# Nanobody mutations against a bacterial DUF7689 domain-containing protein

Target sequence: MESLVEVFGGLDYEPCGNNGLESGFEKIALYERDGRFEHAALQTSTGRWRSKMGEGPVIEHPSPESLADGMYGNPTILMRRRRG

Starting nanobody, numbered sequentially along the chain: QVQLQESGGGLVQAGSSLRLACAATGSVSDLLVSGWYRQAPGKQRGMVAIIDANGVTDYADSVKGRFTISRDNAKNTVYLQMNSLKPEDTATYYCHALYLEEDGGEPFLASYWGQGTQVTVSS

Modelled complex:
Amino acid sequence: MESLVEVFGGLDYEPCGNNGLESGFEKIALYERDGRFEHAALQTSTGRWRSKMGEGPVIEHPSPESLADGMYGNPTILMRRRRG
Amino acid sequence: QVQLQESGGGLVQAGSSLRLACAATGSVSDLLVSGWYRQAPGKQRGMVAIIDANGVTDYADSVKGRFTISRDNAKNTVYLQMNSLKPEDTATYYCHALYLEEDGGEPFLASYWGQGTQVTVSS
């Protein structure tokens, strides 16, 4: 997971401490299972979260924790960057 | 929709090199991050190498100095050059790509995994 934080840092993402909407920022949640990266979700302009795995449907959920302990593991890292 | 196809695996002797390729086809969009992961029998899948859209990379400690990840944007392909191969590198190698996509103007992150390519390194 540290390697993903560094690589997302190359895209101007920085770790953040909450999943709330912040004006001028976009946020992502990184999911891990047993220390392995599994999935990522994007915060929308309404504060909900959207992602897709492969040919599966786009899913939308109210928080990163809504998918916790599921097939994608747990949302252990939140990051933000300025909308561009 | 994106499809990922790995190629370049095989059976080689220790000390040999291989080059894996992960070609993306379909409605290719804004790639954010891509990488190679591997899983040996009885072990969990682990990160090998990752690269972002700006070319920033990172590697597992066990492959640093031997493996190089790179990207050819014109071909929508991510490569893993594997030099000085060891028996411990034996695994199924999976590519992963994370795209920024949208439907109806609303964005989302889309994660795609390849089916895997076998690398076997004999002593």
């Amino acid at each position: 997971m540290e390697s993903l934080v560094e690589v997302f840092g190359g895209l101007d993402y920085e770790p953040c401490g909450n999943n709330g909407l912040e004006s001028g920022f976009e946020k992502i949640a990184l999911y891990e299972r047993d220390g392995r990266f599994e999935h990522a979700a994007l915060q929308t302009s309404t504060g909900r979260w959207r992602s897709k795995m492969g040919e599966g449907p786009v899913i939308e959920h109210p928080s990163p924790e809504s998918l916790a302990d599921g097939m994608y593991g747990n949302p252990t890292i939140l990051m933000r960057r300025r909308r561009g | 929709q994106v499809q990922l196809q790995e190629s370049g695996g095989g059976l080689v002797q220790a000390g040999s090199s291989l080059r894996l390729a992960c070609a993306a086809t379909g409605s290719v969009s804004d790639l954010l991050v891509s990488g190679w992961y591997r899983q040996a029998p009885g072990k969990q899948r682990g990160m090998v190498a990752i690269i972002d859209a700006n070319g920033v990379t990172d590697y597992a400690d066990s492959v640093k100095g031997r493996f190089t990840i790179s990207r050819d944007n014109a071909k929508n392909t991510v490569y893993l050059q594997m030099n000085s191969l060891k028996p411990e590198d034996t695994a199924t190698y999976y590519c992963h790509a994370l795209y920024l996509e949208e439907d109806g103007g609303e964005p989302f992150l889309a994660s795609y995994w390849g089916q895997g390519t076998q690398v076997t390194v004999s002593s």

All structures and binding outcomes here are computed predictions, not measurements.

## Trial 1

Q: What happens with I50V in CDR2 and L109R in CDR3?

A: The pair gives a large predicted loss, and the starting design remains the parent sequence. Binder I50 originally rests against target S3, L4 and V7, and binder L109 against target I28, A40, A41 and L42. The variant cannot be placed reliably. Arginine's charge may suit that nonpolar patch poorly, though either mutation could be responsible.

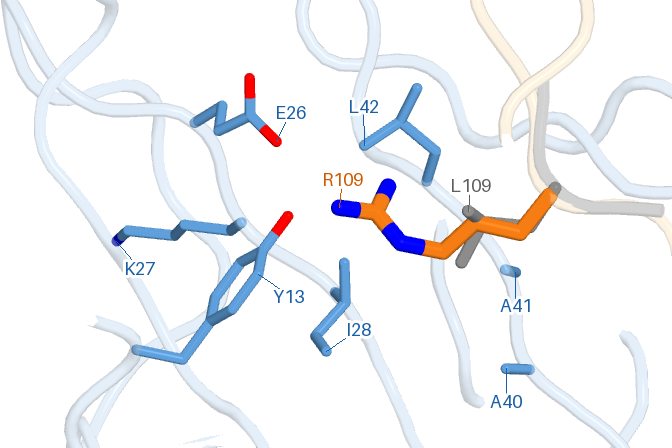
L109R near target I28 and A40–L42, laid onto the earlier pose, with the old side chain gray, the new one orange and target residues blue. In every panel, a dashed line is a polar contact in that particular model; the text follows the consensus of the predictions, so the two can differ.

## Trial 2

Q: How do D103Y and A110V, both in CDR3, fare?

A: They bring a predicted loss and are dropped. Tyrosine trades binder D103's salt bridge with target R50 for a backbone hydrogen bond, while valine touches target K52 just as alanine does. Losing the charge pair may matter, but the effects cannot be separated.

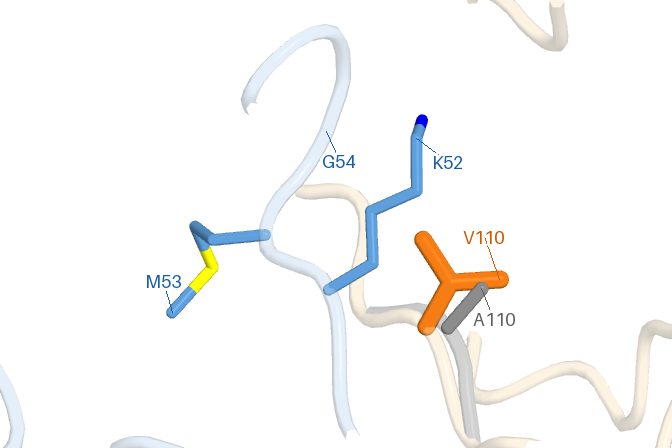
A110V beside target K52, M53 and G54.

## Trial 3

Q: What about L32I in CDR1 with A110Y?

A: A large predicted loss rules them out. Isoleucine adds target F8 to leucine's contact with L11, and tyrosine adds target G54 to K52. However, binder V33 leaves target F8 and binder I50 leaves L4 and V7, suggesting a poorer fit against the target's helix.

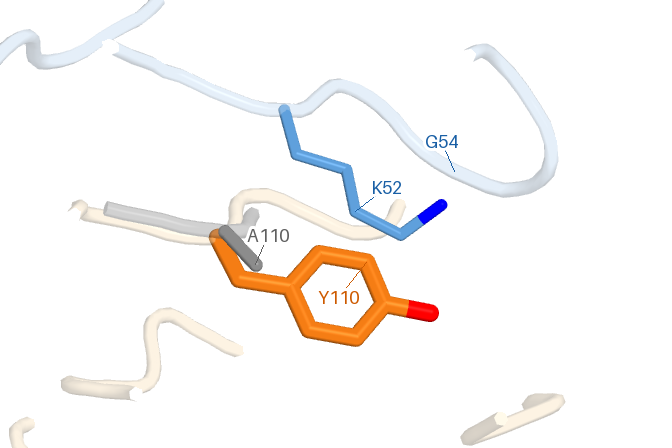
A110Y with target K52 and G54.

## Trial 4

Q: Do D52N in CDR2 and S111P in CDR3 make a difference?

A: The prediction is essentially unchanged, so the parent sequence stays. Asparagine gives up contact with target G10 but hydrogen-bonds to V7's backbone. Proline, which has no backbone NH, touches target K52 but lacks serine's backbone bonds to K52 and G54. These changes may offset each other.

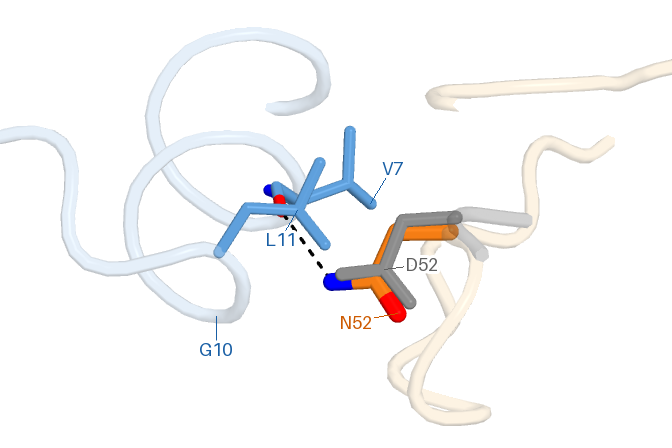
D52N beside target V7, G10 and L11.

## Trial 5

Q: What does T57F in CDR2 do alone?

A: It yields a predicted gain and joins the parent sequence. Threonine and phenylalanine both only graze target V7, so the contacts do not explain the result.

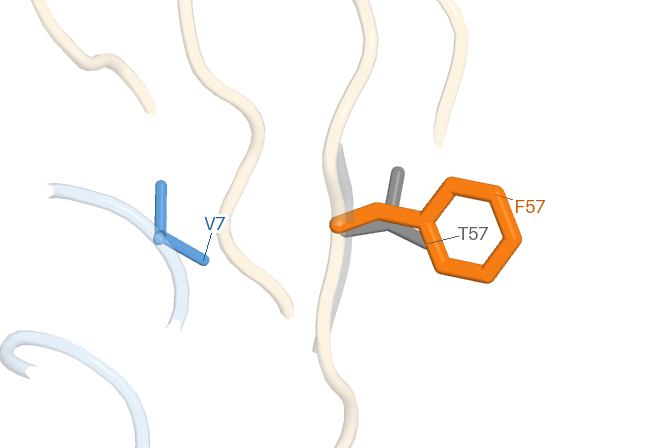
T57F and target V7.

## Trial 6

Q: How does D52G work alongside Y112N in CDR3?

A: No real change is predicted, and neither is kept. Glycine gives up aspartate's packing against target V7, G10 and L11, and asparagine loses tyrosine's hydrogen bond to target K52. Hydrogen bonds from binder Q1 to target E55 and binder Q44 to target R36 may compensate.

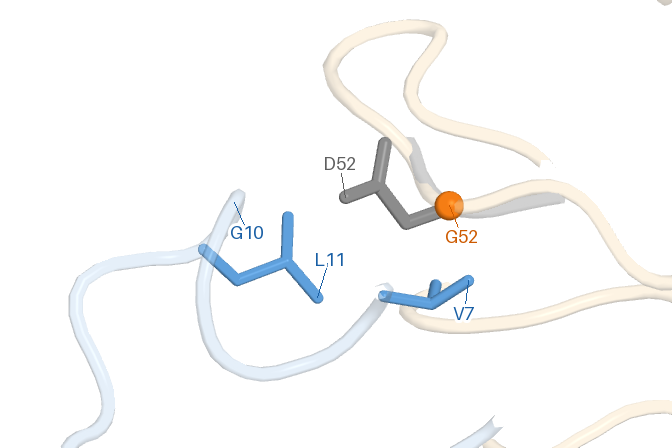
D52G near target V7, G10 and L11.

## Trial 7

Q: What follows from L109F and S111M in CDR3?

A: The outcome is a predicted loss, leaving the parent sequence as it is. Phenylalanine retains leucine's partners, and methionine reaches target F37 through A40 instead of M53. Meanwhile binder L32 loses target L11, and binder P107 loses its backbone bond to target R50. The added bulk may shift the binder.

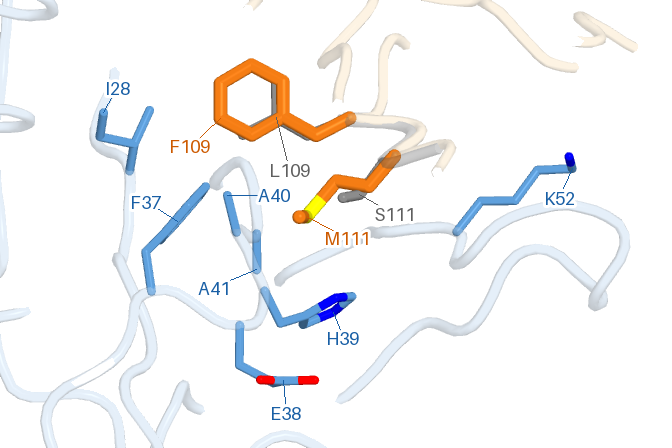
L109F and S111M among target I28, F37–A41 and K52.

## Trial 8

Q: And the CDR3 neighbors P107R and F108Y?

A: They come out level in the prediction and are not adopted. Arginine exchanges proline's contacts with target L42 and R50 for a salt bridge with E26, perhaps offset by the positive R83 nearby. Tyrosine lies against target R50, S51, K52 and V58, just like phenylalanine.

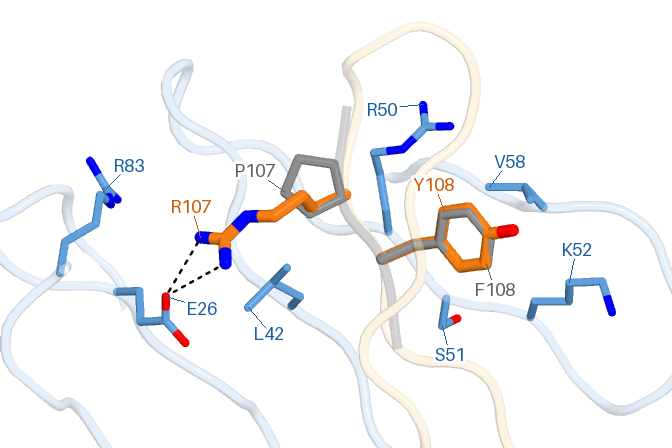
P107R and F108Y with target E26, L42, R50–K52, V58 and R83.

## Trial 9

Q: What if the reversion F57T accompanies L109P?

A: This is a predicted loss, so F57 and L109 stay. Proline swaps target I28 for S51 and retains a backbone bond to K52, while binder R45 loses its salt bridge with target E38. Position 57 remains marginal to the interface, but undoing the earlier gain could account for the decline.

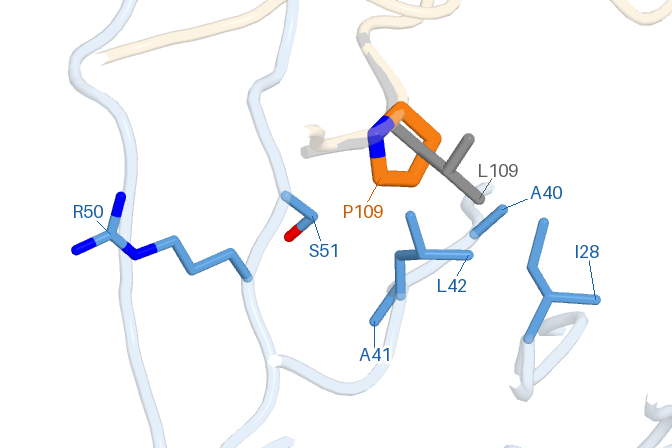
L109P amid target I28, A40–L42, R50 and S51.

## Trial 10

Q: Where do D103F and A110L lead?

A: They lead to a large predicted loss and are discarded. In the current parent sequence, D103 only brushes target R50 and V58, and A110 rests on target K52. Both replacements are larger and hydrophobic, but with no dependable model of the complex, the cause is unclear.

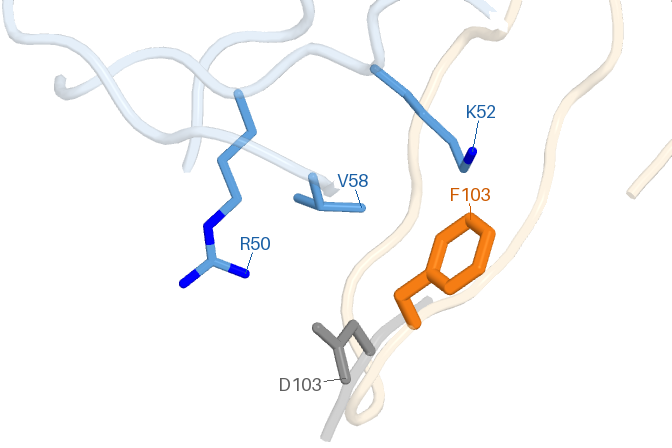
D103F near target R50, K52 and V58.

## Trial 11

Q: How does D52N behave with D58S, also in CDR2?

A: The predicted result is a tie, and the parent sequence stands. Asparagine again hydrogen-bonds to the backbone of target V7, and serine preserves aspartate's hydrogen bond to target S3. Neither binder position seems to need a negative charge.

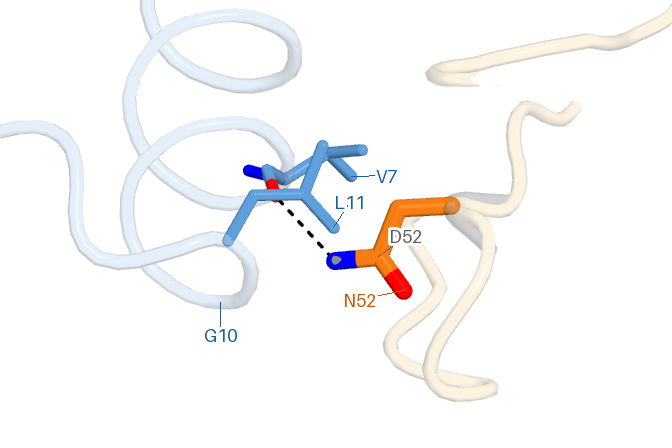
D52N with target V7, G10 and L11.

## Trial 12

Q: What is the effect of V33H in CDR1?

A: It causes a large predicted loss and is rejected. Valine nestles against target V7 and F8, whereas histidine meets L4 instead, and binder D52 loses target G10. A larger, polar ring probably fits this hydrophobic helix face badly.

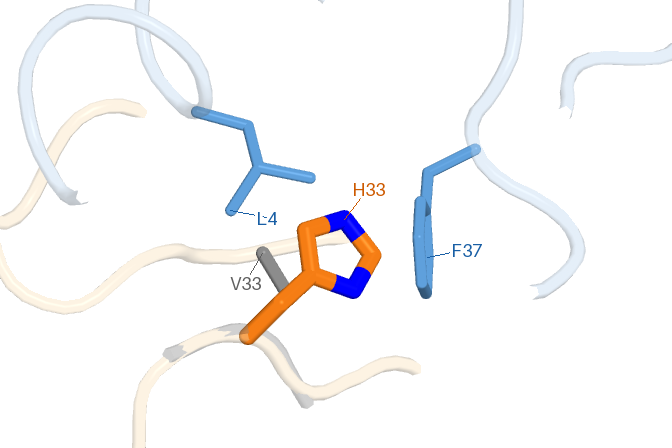
V33H with target L4 and F37, the old binder laid onto the new pose.

## Trial 13

Q: How does L32F perform?

A: A predicted loss keeps leucine in place. Phenylalanine extends beyond target L11 to F8, Y13 and R81, yet binder P107 loses its backbone bond to target R50. Accommodating the ring may disturb the fit elsewhere.

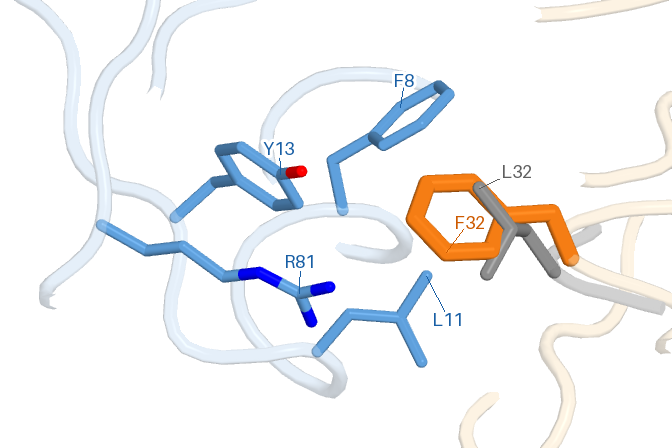
L32F among target F8, L11, Y13 and R81.

## Trial 14

Q: What comes of D52M?

A: The predicted loss is large, and D52 stays. Methionine touches target V7 and L11 but no longer G10. Binder N54 loses its hydrogen bond to the G10 backbone, and binder L32 loses L11. Since asparagine and glycine appear tolerated, length is a likelier problem than the missing charge.

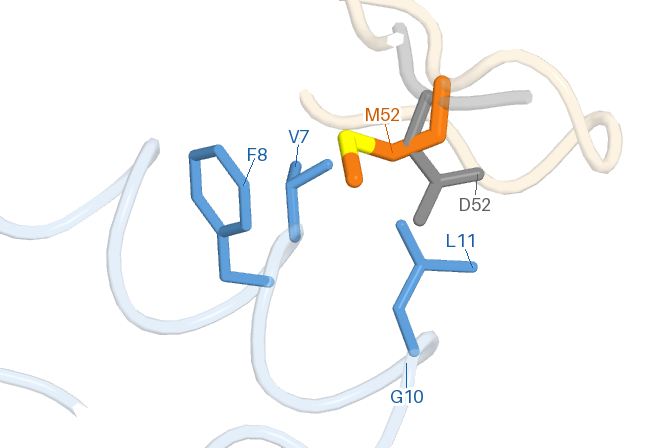
D52M beside target V7, F8, G10 and L11.

## Trial 15

Q: What does L32I do on its own?

A: It produces a large predicted loss and is set aside. As in trial 3, isoleucine adds target F8 to L11, while binder V33 loses F8 and binder I50 loses target L4. Branching near the backbone may displace these neighbors. This mutation could explain trial 3 without any harm from A110Y.

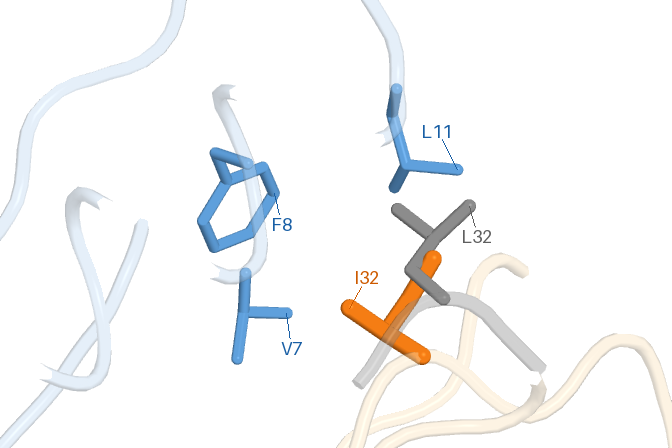
L32I against target V7, F8 and L11.

## Trial 16

Q: How do L109A and S111G fare together?

A: The pair delivers a predicted gain and enters the parent sequence. Alanine gives up target I28, keeps A40 through L42, and adds backbone bonding with R50 to that with K52. Glycine leaves target M53 but retains backbone bonds to K52 and G54. Smaller side chains may let CDR3 settle closer to the target strand, though neither mutation can take sole credit.

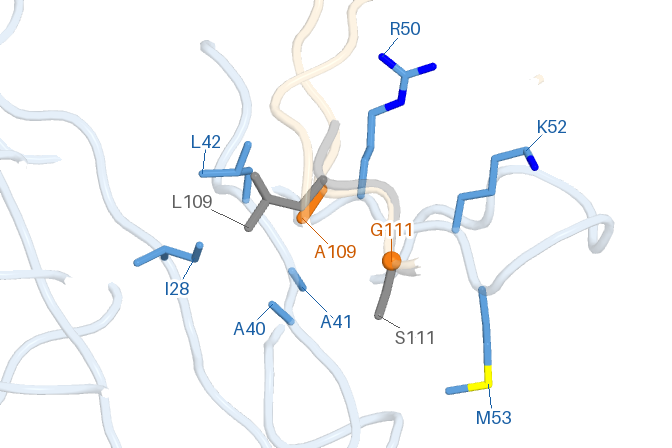
L109A and S111G with target I28, A40–L42, R50, K52 and M53.

## Trial 17

Q: What happens when A109D follows?

A: A large predicted loss results, so alanine remains. Aspartate still touches target A40 and L42 but loses the backbone bonds to R50 and K52. Salt bridges from binder R45 to target E38 and binder D103 to target R50 also vanish. Burying a charge in this nonpolar patch is probably costly.

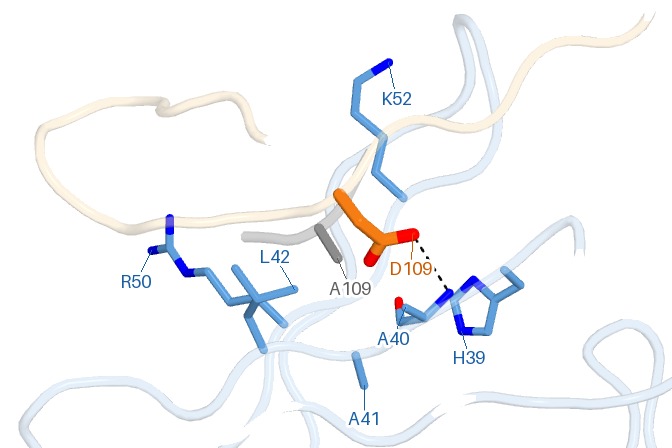
A109D near target H39–L42, R50 and K52.

## Trial 18

Q: What about D52E with L98I in CDR3?

A: Neither is kept, because they give a large predicted loss. In the parent sequence, D52 sits against target V7, G10 and L11, and L98 against target A40. The variant has no trustworthy placement. Glutamate may be too long, echoing methionine, but L98I could also contribute.

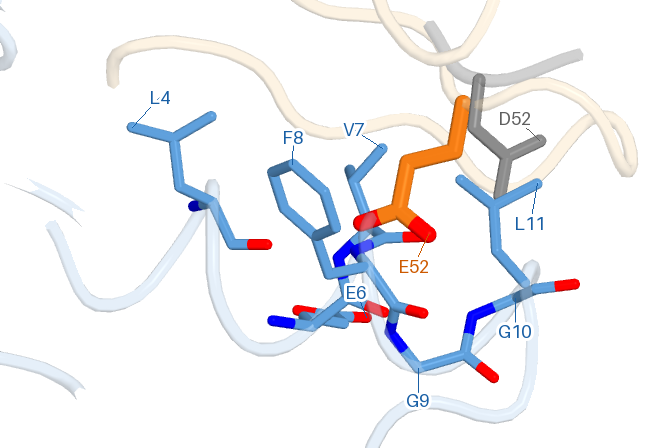
D52E near target L4 and E6–L11, laid onto the earlier pose.

## Trial 19

Q: What do F57A and the CDR3 mutation L100P bring?

A: They bring a predicted gain and are carried forward. Position 57 still only grazes target V7, and proline has less contact with target L42 than leucine does. Elsewhere, binder V33 and framework Y37 engage target F37, while binder V33 and I50 give up some helix contacts. Proline may stiffen CDR3 helpfully, but the mutations are not tested separately.

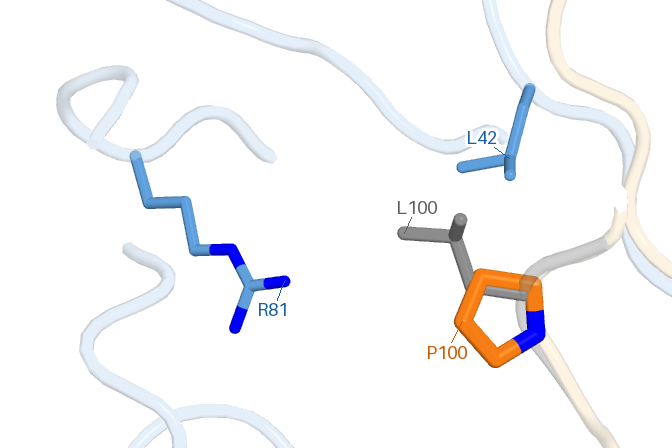
L100P with target L42 and R81.

## The resulting design

The best design carries T57A, L100P, L109A and S111G, with a confidently modelled interface and a large predicted gain over the start.

Final sequence: QVQLQESGGGLVQAGSSLRLACAATGSVSDLLVSGWYRQAPGKQRGMVAIIDANGVADYADSVKGRFTISRDNAKNTVYLQMNSLKPEDTATYYCHALYPEEDGGEPFAAGYWGQGTQVTVSS

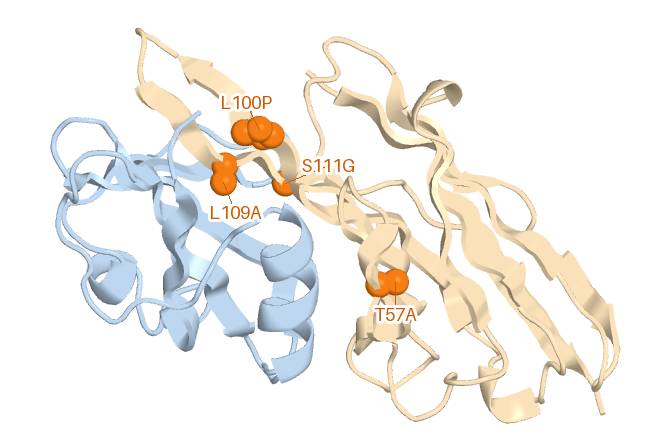
The whole final complex, with the target pale blue, the binder pale orange and side chains that differ from the start as orange spheres.

## What this target wants from a binder

The predictions favor a CDR3 whose backbone pairs with target R50, K52 and G54. Alanine at binder 109, facing target A40 through L42, does best together with glycine at 111. Charge at 109 is best avoided, as is enlarging both positions. Binder 108 suits an aromatic ring against target R50 through K52 and V58. Alanine is the cautious choice at 110, although larger residues there are only tested in pairs.

Against the target helix, the predictions favor leucine at binder 32 over isoleucine or phenylalanine, and compact, nonpolar valine at 33 over histidine. Binder 52 appears to need a short side chain, charged or not. Binder I50 packs against target V7, N54 hydrogen-bonds to target G10, and aspartate or serine at 58 bonds to target S3.

The final model also pairs binder R45 with target E38 and binder D103 with target R50, while binder Y37 engages target F37 and binder E106 bonds to target S45 and R50. Overall, the predictions favor close backbone pairing and modest side chains over extra bulk.